Side-chain changes in a nanobody against a KaiB domain-containing protein

The site on this KaiB domain-containing protein from Gemmatimonadota posed a mixed chemical problem. Leucines and valines lay among arginines and aspartates, so a binder had to cover greasy surface while accommodating both charges. Every structure and binding effect was computed rather than measured.

Target sequence: MTVRLVLYVAGDTPRSRSARATLEWLADGGAEAVETEVVDVVEAPERADAARILLTPTLVREEPLPQRRVVGDLRVGAQVAEALGLSRAPRPPTEQQP

Starting nanobody: QVQLVESGGGLVQAGDSLRLSCAASGRTFDFYAMGWFRQAPGKERERVASIDLSVDTIDYADSVKGRFTISRDNAKRTLYLQMNTLKPEDTAVYYCAAARRYSNDYWGQGTQVTVSS

Co-folded model of the target and the binder:
Amino acid sequence: MTVRLVLYVAGDTPRSRSARATLEWLADGGAEAVETEVVDVVEAPERADAARILLTPTLVREEPLPQRRVVGDLRVGAQVAEALGLSRAPRPPTEQQP
Amino acid sequence: QVQLVESGGGLVQAGDSLRLSCAASGRTFDFYAMGWFRQAPGKERERVASIDLSVDTIDYADSVKGRFTISRDNAKRTLYLQMNTLKPEDTAVYYCAAARRYSNDYWGQGTQVTVSS
């Protein structure tokens, strides 16, 4: 099953760069195949309006259904992954005991 | 459960001012963002103004900058849109919207604003 993520950002701001970094981390580390797209709302405002984006950054899981989204602060990737129901690589196992 | 109810719309003349209100009901007022959208006949919905409630910053569409002011009264759980120097092209149904951090969008039913020349 492929996960589809669309990230809505506004231009090249610190928040937009952090959100892009989180998206890359999400795409790279999970068990799921992840397709990603980034929409810059300055360049494509009609896309953001159709998706009812109130605030950037917003990360939307378009697939699998039902749709999920995380609004605002996307800096903590583990929290974002949990909110979107994504599998991510666990913490390094150095703290795990048999 | 949250309900958003807009009020304050009506018919006005170009150059007039109008203030829209959006009352939020429910047990909690924990949104990450609130804002106003509008949709004119035959056009796509567009964002007018929004507030990022986590860092208290405001953003306006270019078409309304300098004329519209968004504000809120947390004690009354109310969002406002002050619209000054109205133009016929501001004619639209105006919607209040709110977003929580996770996947919960709330929308009002809209209030009509009509600006005659």

Numbering ran sequentially along each chain, following no antibody scheme. All changes were in the binder, and each variant was built on and compared with the running best, initially the starting nanobody.

The first variant carried p.Ala99Trp in CDR3, where alanine had grazed target Leu54. The predicted binding verdict was much worse, and the starting design stayed. No credible pose emerged, perhaps because the indole could not fit.

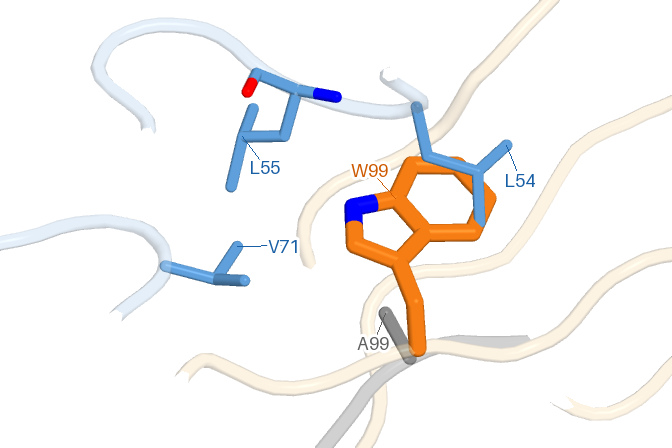
p.Ala99Trp laid onto the earlier pose near target Leu54, Leu55 and Val71, with the old side chain gray, the new one orange and target residues blue. The close-ups each come from a single predicted structure, whose polar contacts are dashed; the text goes by what most predictions agree on, which may be fewer bonds.

Next came p.Phe29Ser with p.Ala99Val. Phe29 in CDR1 had made no lasting target contact, while Ala99 had brushed target Leu54. Predicted affinity improved, making this the running best. Ser29 remained uninvolved, Val99 packed against target Leu54 and Val71, and binder Arg47 also reached Leu54. The added nonpolar contact may have contributed, but neither change could be credited alone.

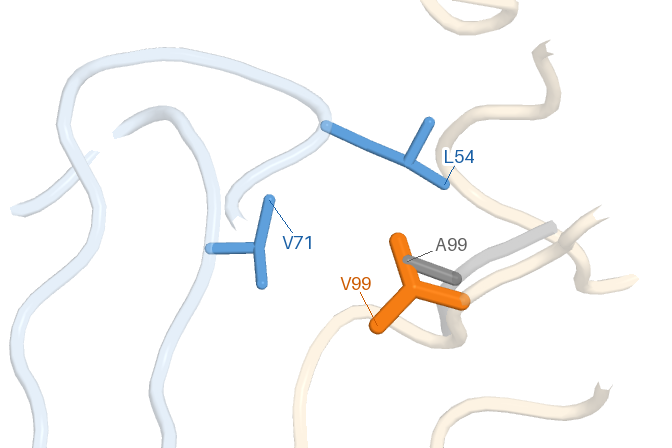
p.Ala99Val beside target Leu54 and Val71.

Two CDR3 changes, p.Arg101Tyr and p.Asp105Tyr, were combined. Arg101 had hydrogen-bonded to the backbone of target Val71 and Asp73, and Asp105 had formed a salt bridge with target Arg52. The pair was flagged as probably far looser in the prediction, and was dropped. With no reliable pose, either ring could have been responsible.

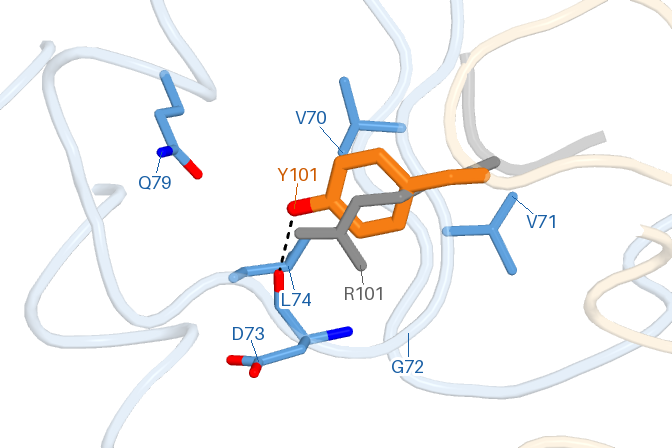
p.Arg101Tyr near target Val70, Val71, Asp73 and Gln79.

In CDR1, p.Tyr32Leu replaced a ring that had rested on target Leu55, Val71 and Gly72 and hydrogen-bonded to the Asp73 backbone. Engineered into the running best, it tightened predicted binding and was kept. Leucine retained only Leu55 and Val71. Binder Arg45 gained contacts with target Ala50 and Arg52, while binder Arg47 and Ser50 lost their packing on Leu54. An aliphatic side chain may have fitted this greasy patch well enough to outweigh the lost hydrogen bond.

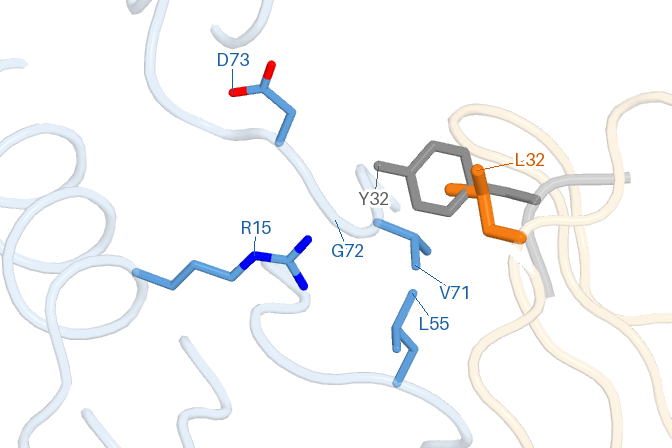
p.Tyr32Leu near target Leu55, Val71, Gly72 and Asp73.

The change p.Asp105Pro replaced the aspartate that had packed and salt-bridged against target Arg52. The computed verdict was improved binding, and proline was carried forward. It only skimmed target Arg52 and Arg69. Binder Asn104 gained a hydrogen bond to Arg69, although binder Leu32 lost target Leu55 and binder Glu46 approached the like-charged target Asp49. These mixed shifts did not clearly explain the gain, but the salt bridge appeared dispensable.

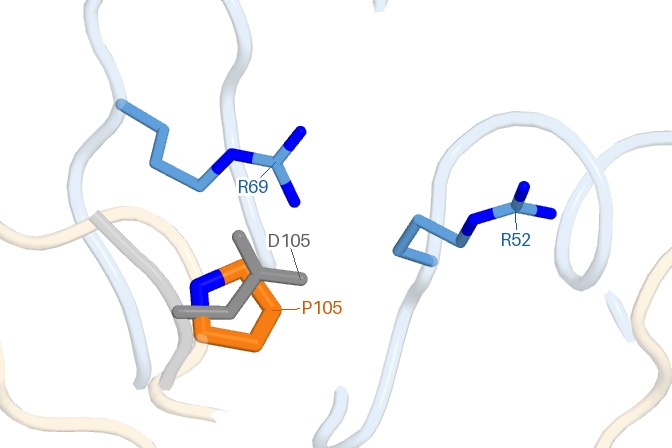
p.Asp105Pro beside target Arg52 and Arg69.

With p.Val99Ala, the valine lying against target Leu54 and Val71 reverted to alanine. Predicted affinity showed no real departure from the running best, so valine stayed. Alanine still packed on Leu54, suggesting that either small side chain sufficed and that the Val71 contact added little here.

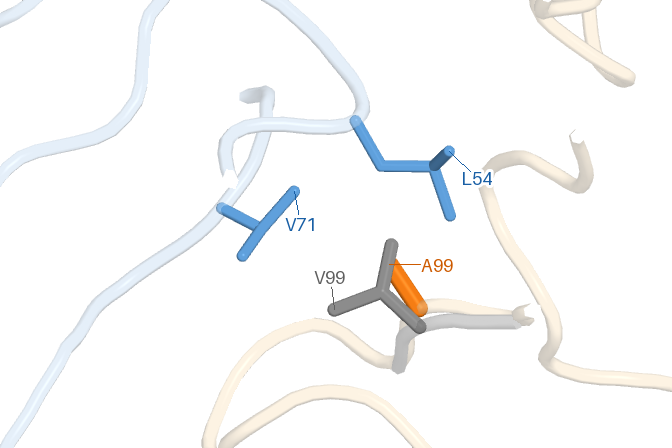
p.Val99Ala beside target Leu54 and Val71.

Another variant joined p.Val55Asp and p.Pro105Leu. Binder Val55 in CDR2 had lacked a persistent target contact, and Pro105 had lightly touched target Arg52 and Arg69. The prediction flagged it as probably tighter, and it became the running best. Asp55 stayed clear of the target, whereas Leu105 packed on target Arg52 and Leu54, and binder Ser50 regained Leu54. Leucine plausibly suited both the arginine's hydrocarbon stem and the neighbouring leucine, although its effect was not isolated.

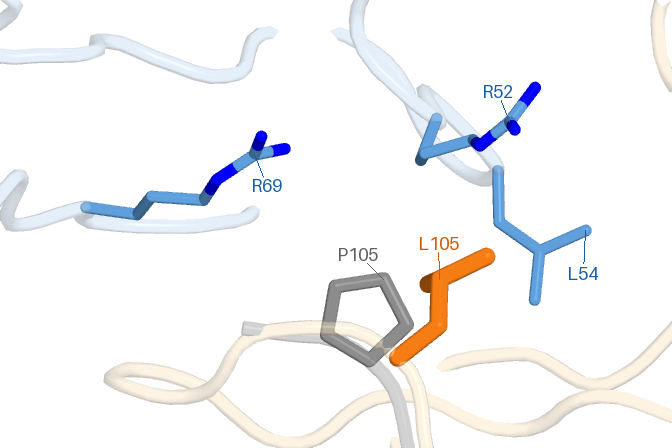
p.Pro105Leu near target Arg52, Leu54 and Arg69.

The change p.Arg101Lys altered a residue that had packed on target Val70 and hydrogen-bonded to Gln79 and the backbone of Val71 and Asp73. It preserved predicted binding, and arginine was retained. Lysine kept everything except the Gln79 bond, so a long, positive side chain seemed to be enough.

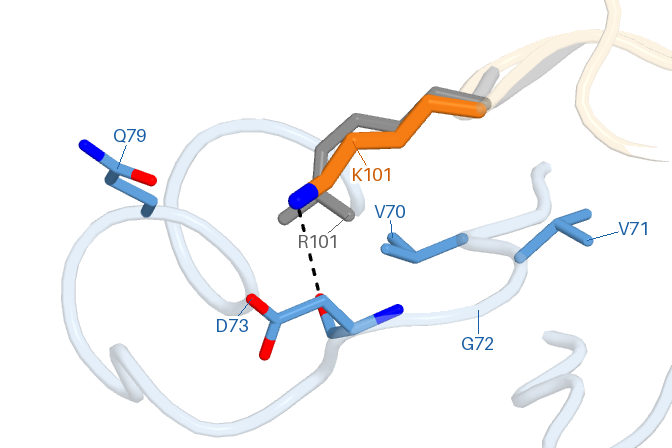
p.Arg101Lys near target Val70, Val71, Asp73 and Gln79.

In CDR1, p.Gly35Tyr replaced a glycine in marginal contact with target Leu54. The modelled binding verdict was far worse, and the change was discarded. No dependable pose was found. A ring may have crowded Leu54 or the binder's own neighbouring residues.

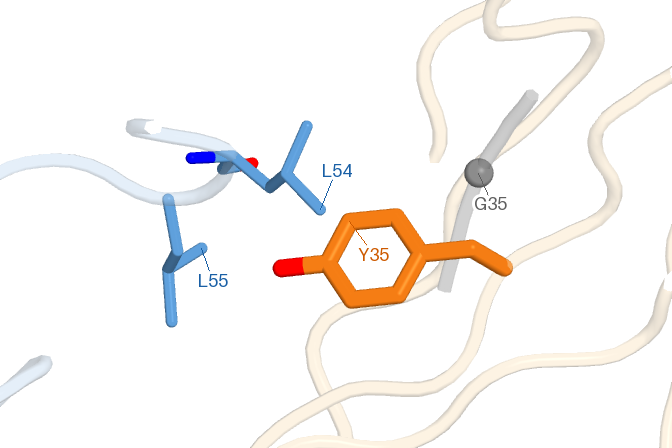
p.Gly35Tyr beside target Leu54 and Leu55.

Then p.Gly35Trp accompanied p.Tyr102Thr. Gly35 had just reached target Leu54, and Tyr102 in CDR3 had lain against target Val70 and Ala83. Predicted affinity declined steeply, and neither change was kept. The pose was again uncertain. Bulk at position 35 could have accounted for this, leaving the cost of losing Tyr102 unknown.

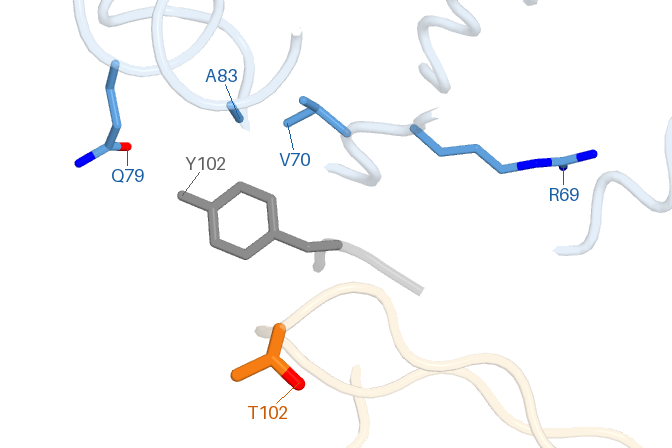
p.Tyr102Thr laid onto the earlier pose near target Arg69, Val70, Gln79 and Ala83.

The pair p.Leu32Val and p.Leu105Arg replaced leucines that had covered target Leu55 and Val71, and target Arg52 and Leu54, respectively. The prediction marked it as probably much looser, and the running best stood. Val32 reached only Val71. Arg105 kept Arg52 but lost Leu54 and sat near target Arg69, whose hydrogen bond with binder Asn104 disappeared. Charge repulsion and reduced nonpolar cover may both have hurt.

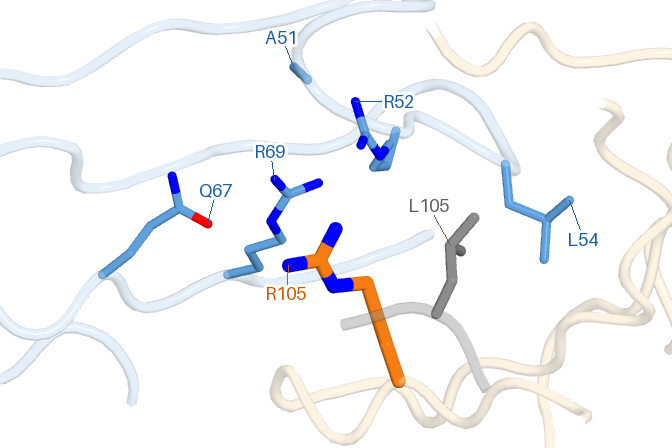
p.Leu105Arg near target Arg52, Leu54 and Arg69.

A further variant carried p.Leu32Ile and p.Arg101Asn. Leu32 had packed on target Leu55 and Val71, while Arg101 had engaged target Val70, Val71, Asp73 and Gln79. Together the changes loosened predicted binding and were set aside. Ile32 kept both partners, but Asn101 bonded only to the Val71 backbone, and binder Arg45 lost its backbone hydrogen bond with target Arg52. The short, neutral asparagine was the likelier cause, though isoleucine could not be cleared.

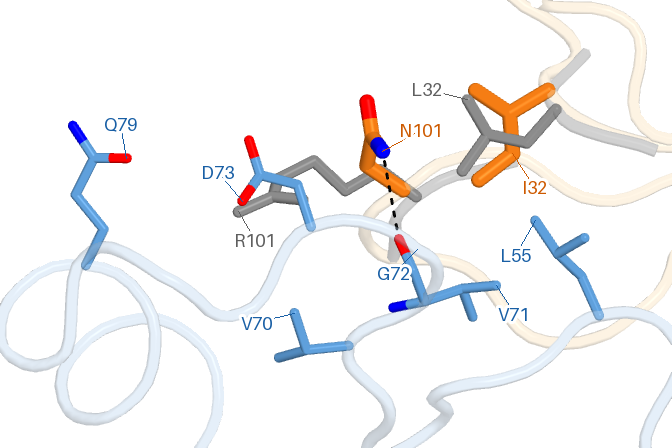
p.Arg101Asn and p.Leu32Ile near target Leu55, Val70, Val71, Asp73 and Gln79.

In CDR2, p.Thr57Ser trimmed a residue with no stable target contact. The computed binding verdict was steady, and threonine remained. Serine made no lasting contact either, which probably explained the indifference.

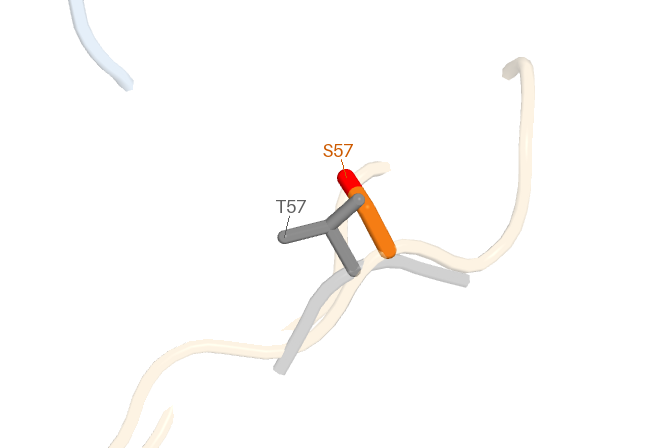
p.Thr57Ser, with no target residue close enough to be drawn.

Adjacent CDR3 changes, p.Ser103Asp and p.Asn104Ser, were made together. Ser103 had brushed target Arg69 and Val71, and Asn104 had hydrogen-bonded to Arg69. Predicted affinity stayed level with the running best, which was retained. Asp103 kept the same light contacts, and Ser104 merely grazed Arg69. Either the hydrogen bond mattered little or the new negative charge offset its loss.

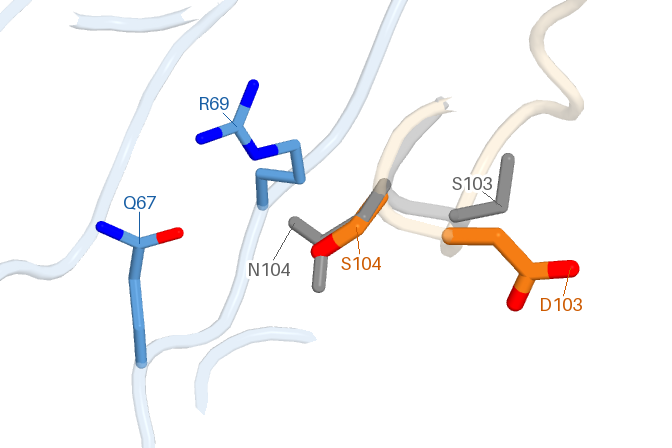
p.Asn104Ser and p.Ser103Asp near target Gln67 and Arg69.

The change p.Asp52Glu was paired with p.Leu105Glu. Binder Asp52 in CDR2 had salt-bridged target Arg15 and packed on target Leu55, while Leu105 had rested on target Arg52 and Leu54. The prediction flagged the pair as probably looser, and it was not adopted. Glu52 kept both contacts. Glu105 stayed on Arg52 and formed a salt bridge with target Arg69 but lost Leu54, and binder Arg45 lost packing and hydrogen bonding with target Arg52. The new ion pair apparently did not repay these losses, although Glu52 may have shared the blame.

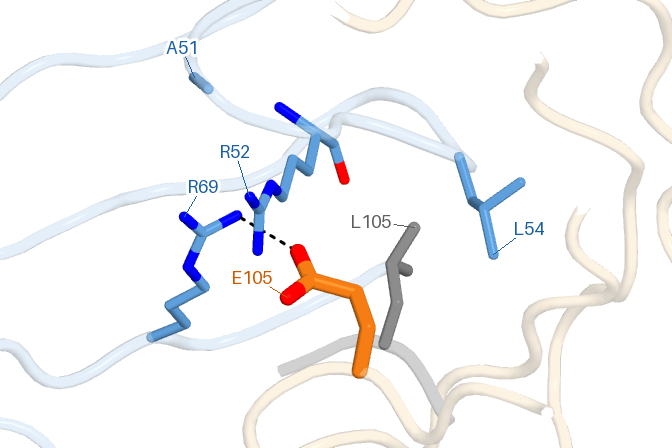
p.Leu105Glu near target Arg52, Leu54 and Arg69.

Another variant combined p.Met34Tyr with p.Leu105Met. Met34 in CDR1 had skimmed target Leu54, and Leu105 had packed against target Arg52 and Leu54. Introduced into the running best, they weakened predicted binding and were dropped. Both new residues kept the old partners, and only the backbone hydrogen bond between binder Arg45 and target Arg52 was lost. The contacts explained little, though methionine's flexibility or tyrosine's bulk might have been costly.

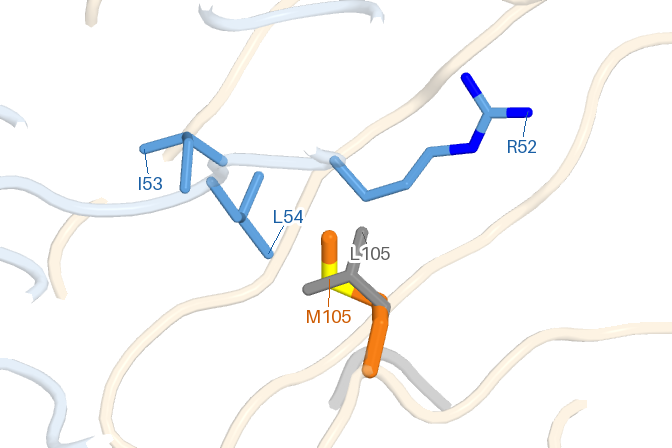
p.Leu105Met near target Arg52, Ile53 and Leu54.

The overall best design carried p.Phe29Ser, p.Tyr32Leu, p.Val55Asp, p.Ala99Val and p.Asp105Leu. It was predicted to bind far better than the start, with a confidently modelled interface.

Final nanobody: QVQLVESGGGLVQAGDSLRLSCAASGRTSDFLAMGWFRQAPGKERERVASIDLSDDTIDYADSVKGRFTISRDNAKRTLYLQMNTLKPEDTAVYYCAAVRRYSNLYWGQGTQVTVSS

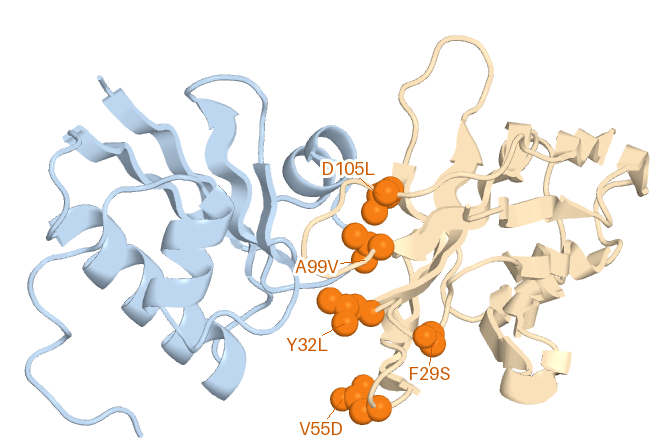
The final complex, with the target pale blue, the binder pale orange and side chains differing from the start as orange spheres.

The predictions favored close-fitting aliphatic cover for target Leu54, Leu55 and Val71: leucine at binder position 32 and valine or alanine at 99. At 105, beside target Arg52 and Leu54, they favored leucine. At 101 they favored arginine or lysine, long and positive enough to pack on target Val70 and reach the Asp73 backbone while the main chain paired with Val71. The modelled interface also included binder Tyr102 on target Val70 and Ala83, binder Asp52 against target Arg15, and framework Phe37, Arg45 and Trp107 around target Arg52, though none was tested alone. Binder positions 57, 103 and 104 tolerated the small polar changes tried. The predictions argued against large rings at 35 or 99 and, less certainly because the changes were paired, against charge at 105 or a short, neutral residue at 101.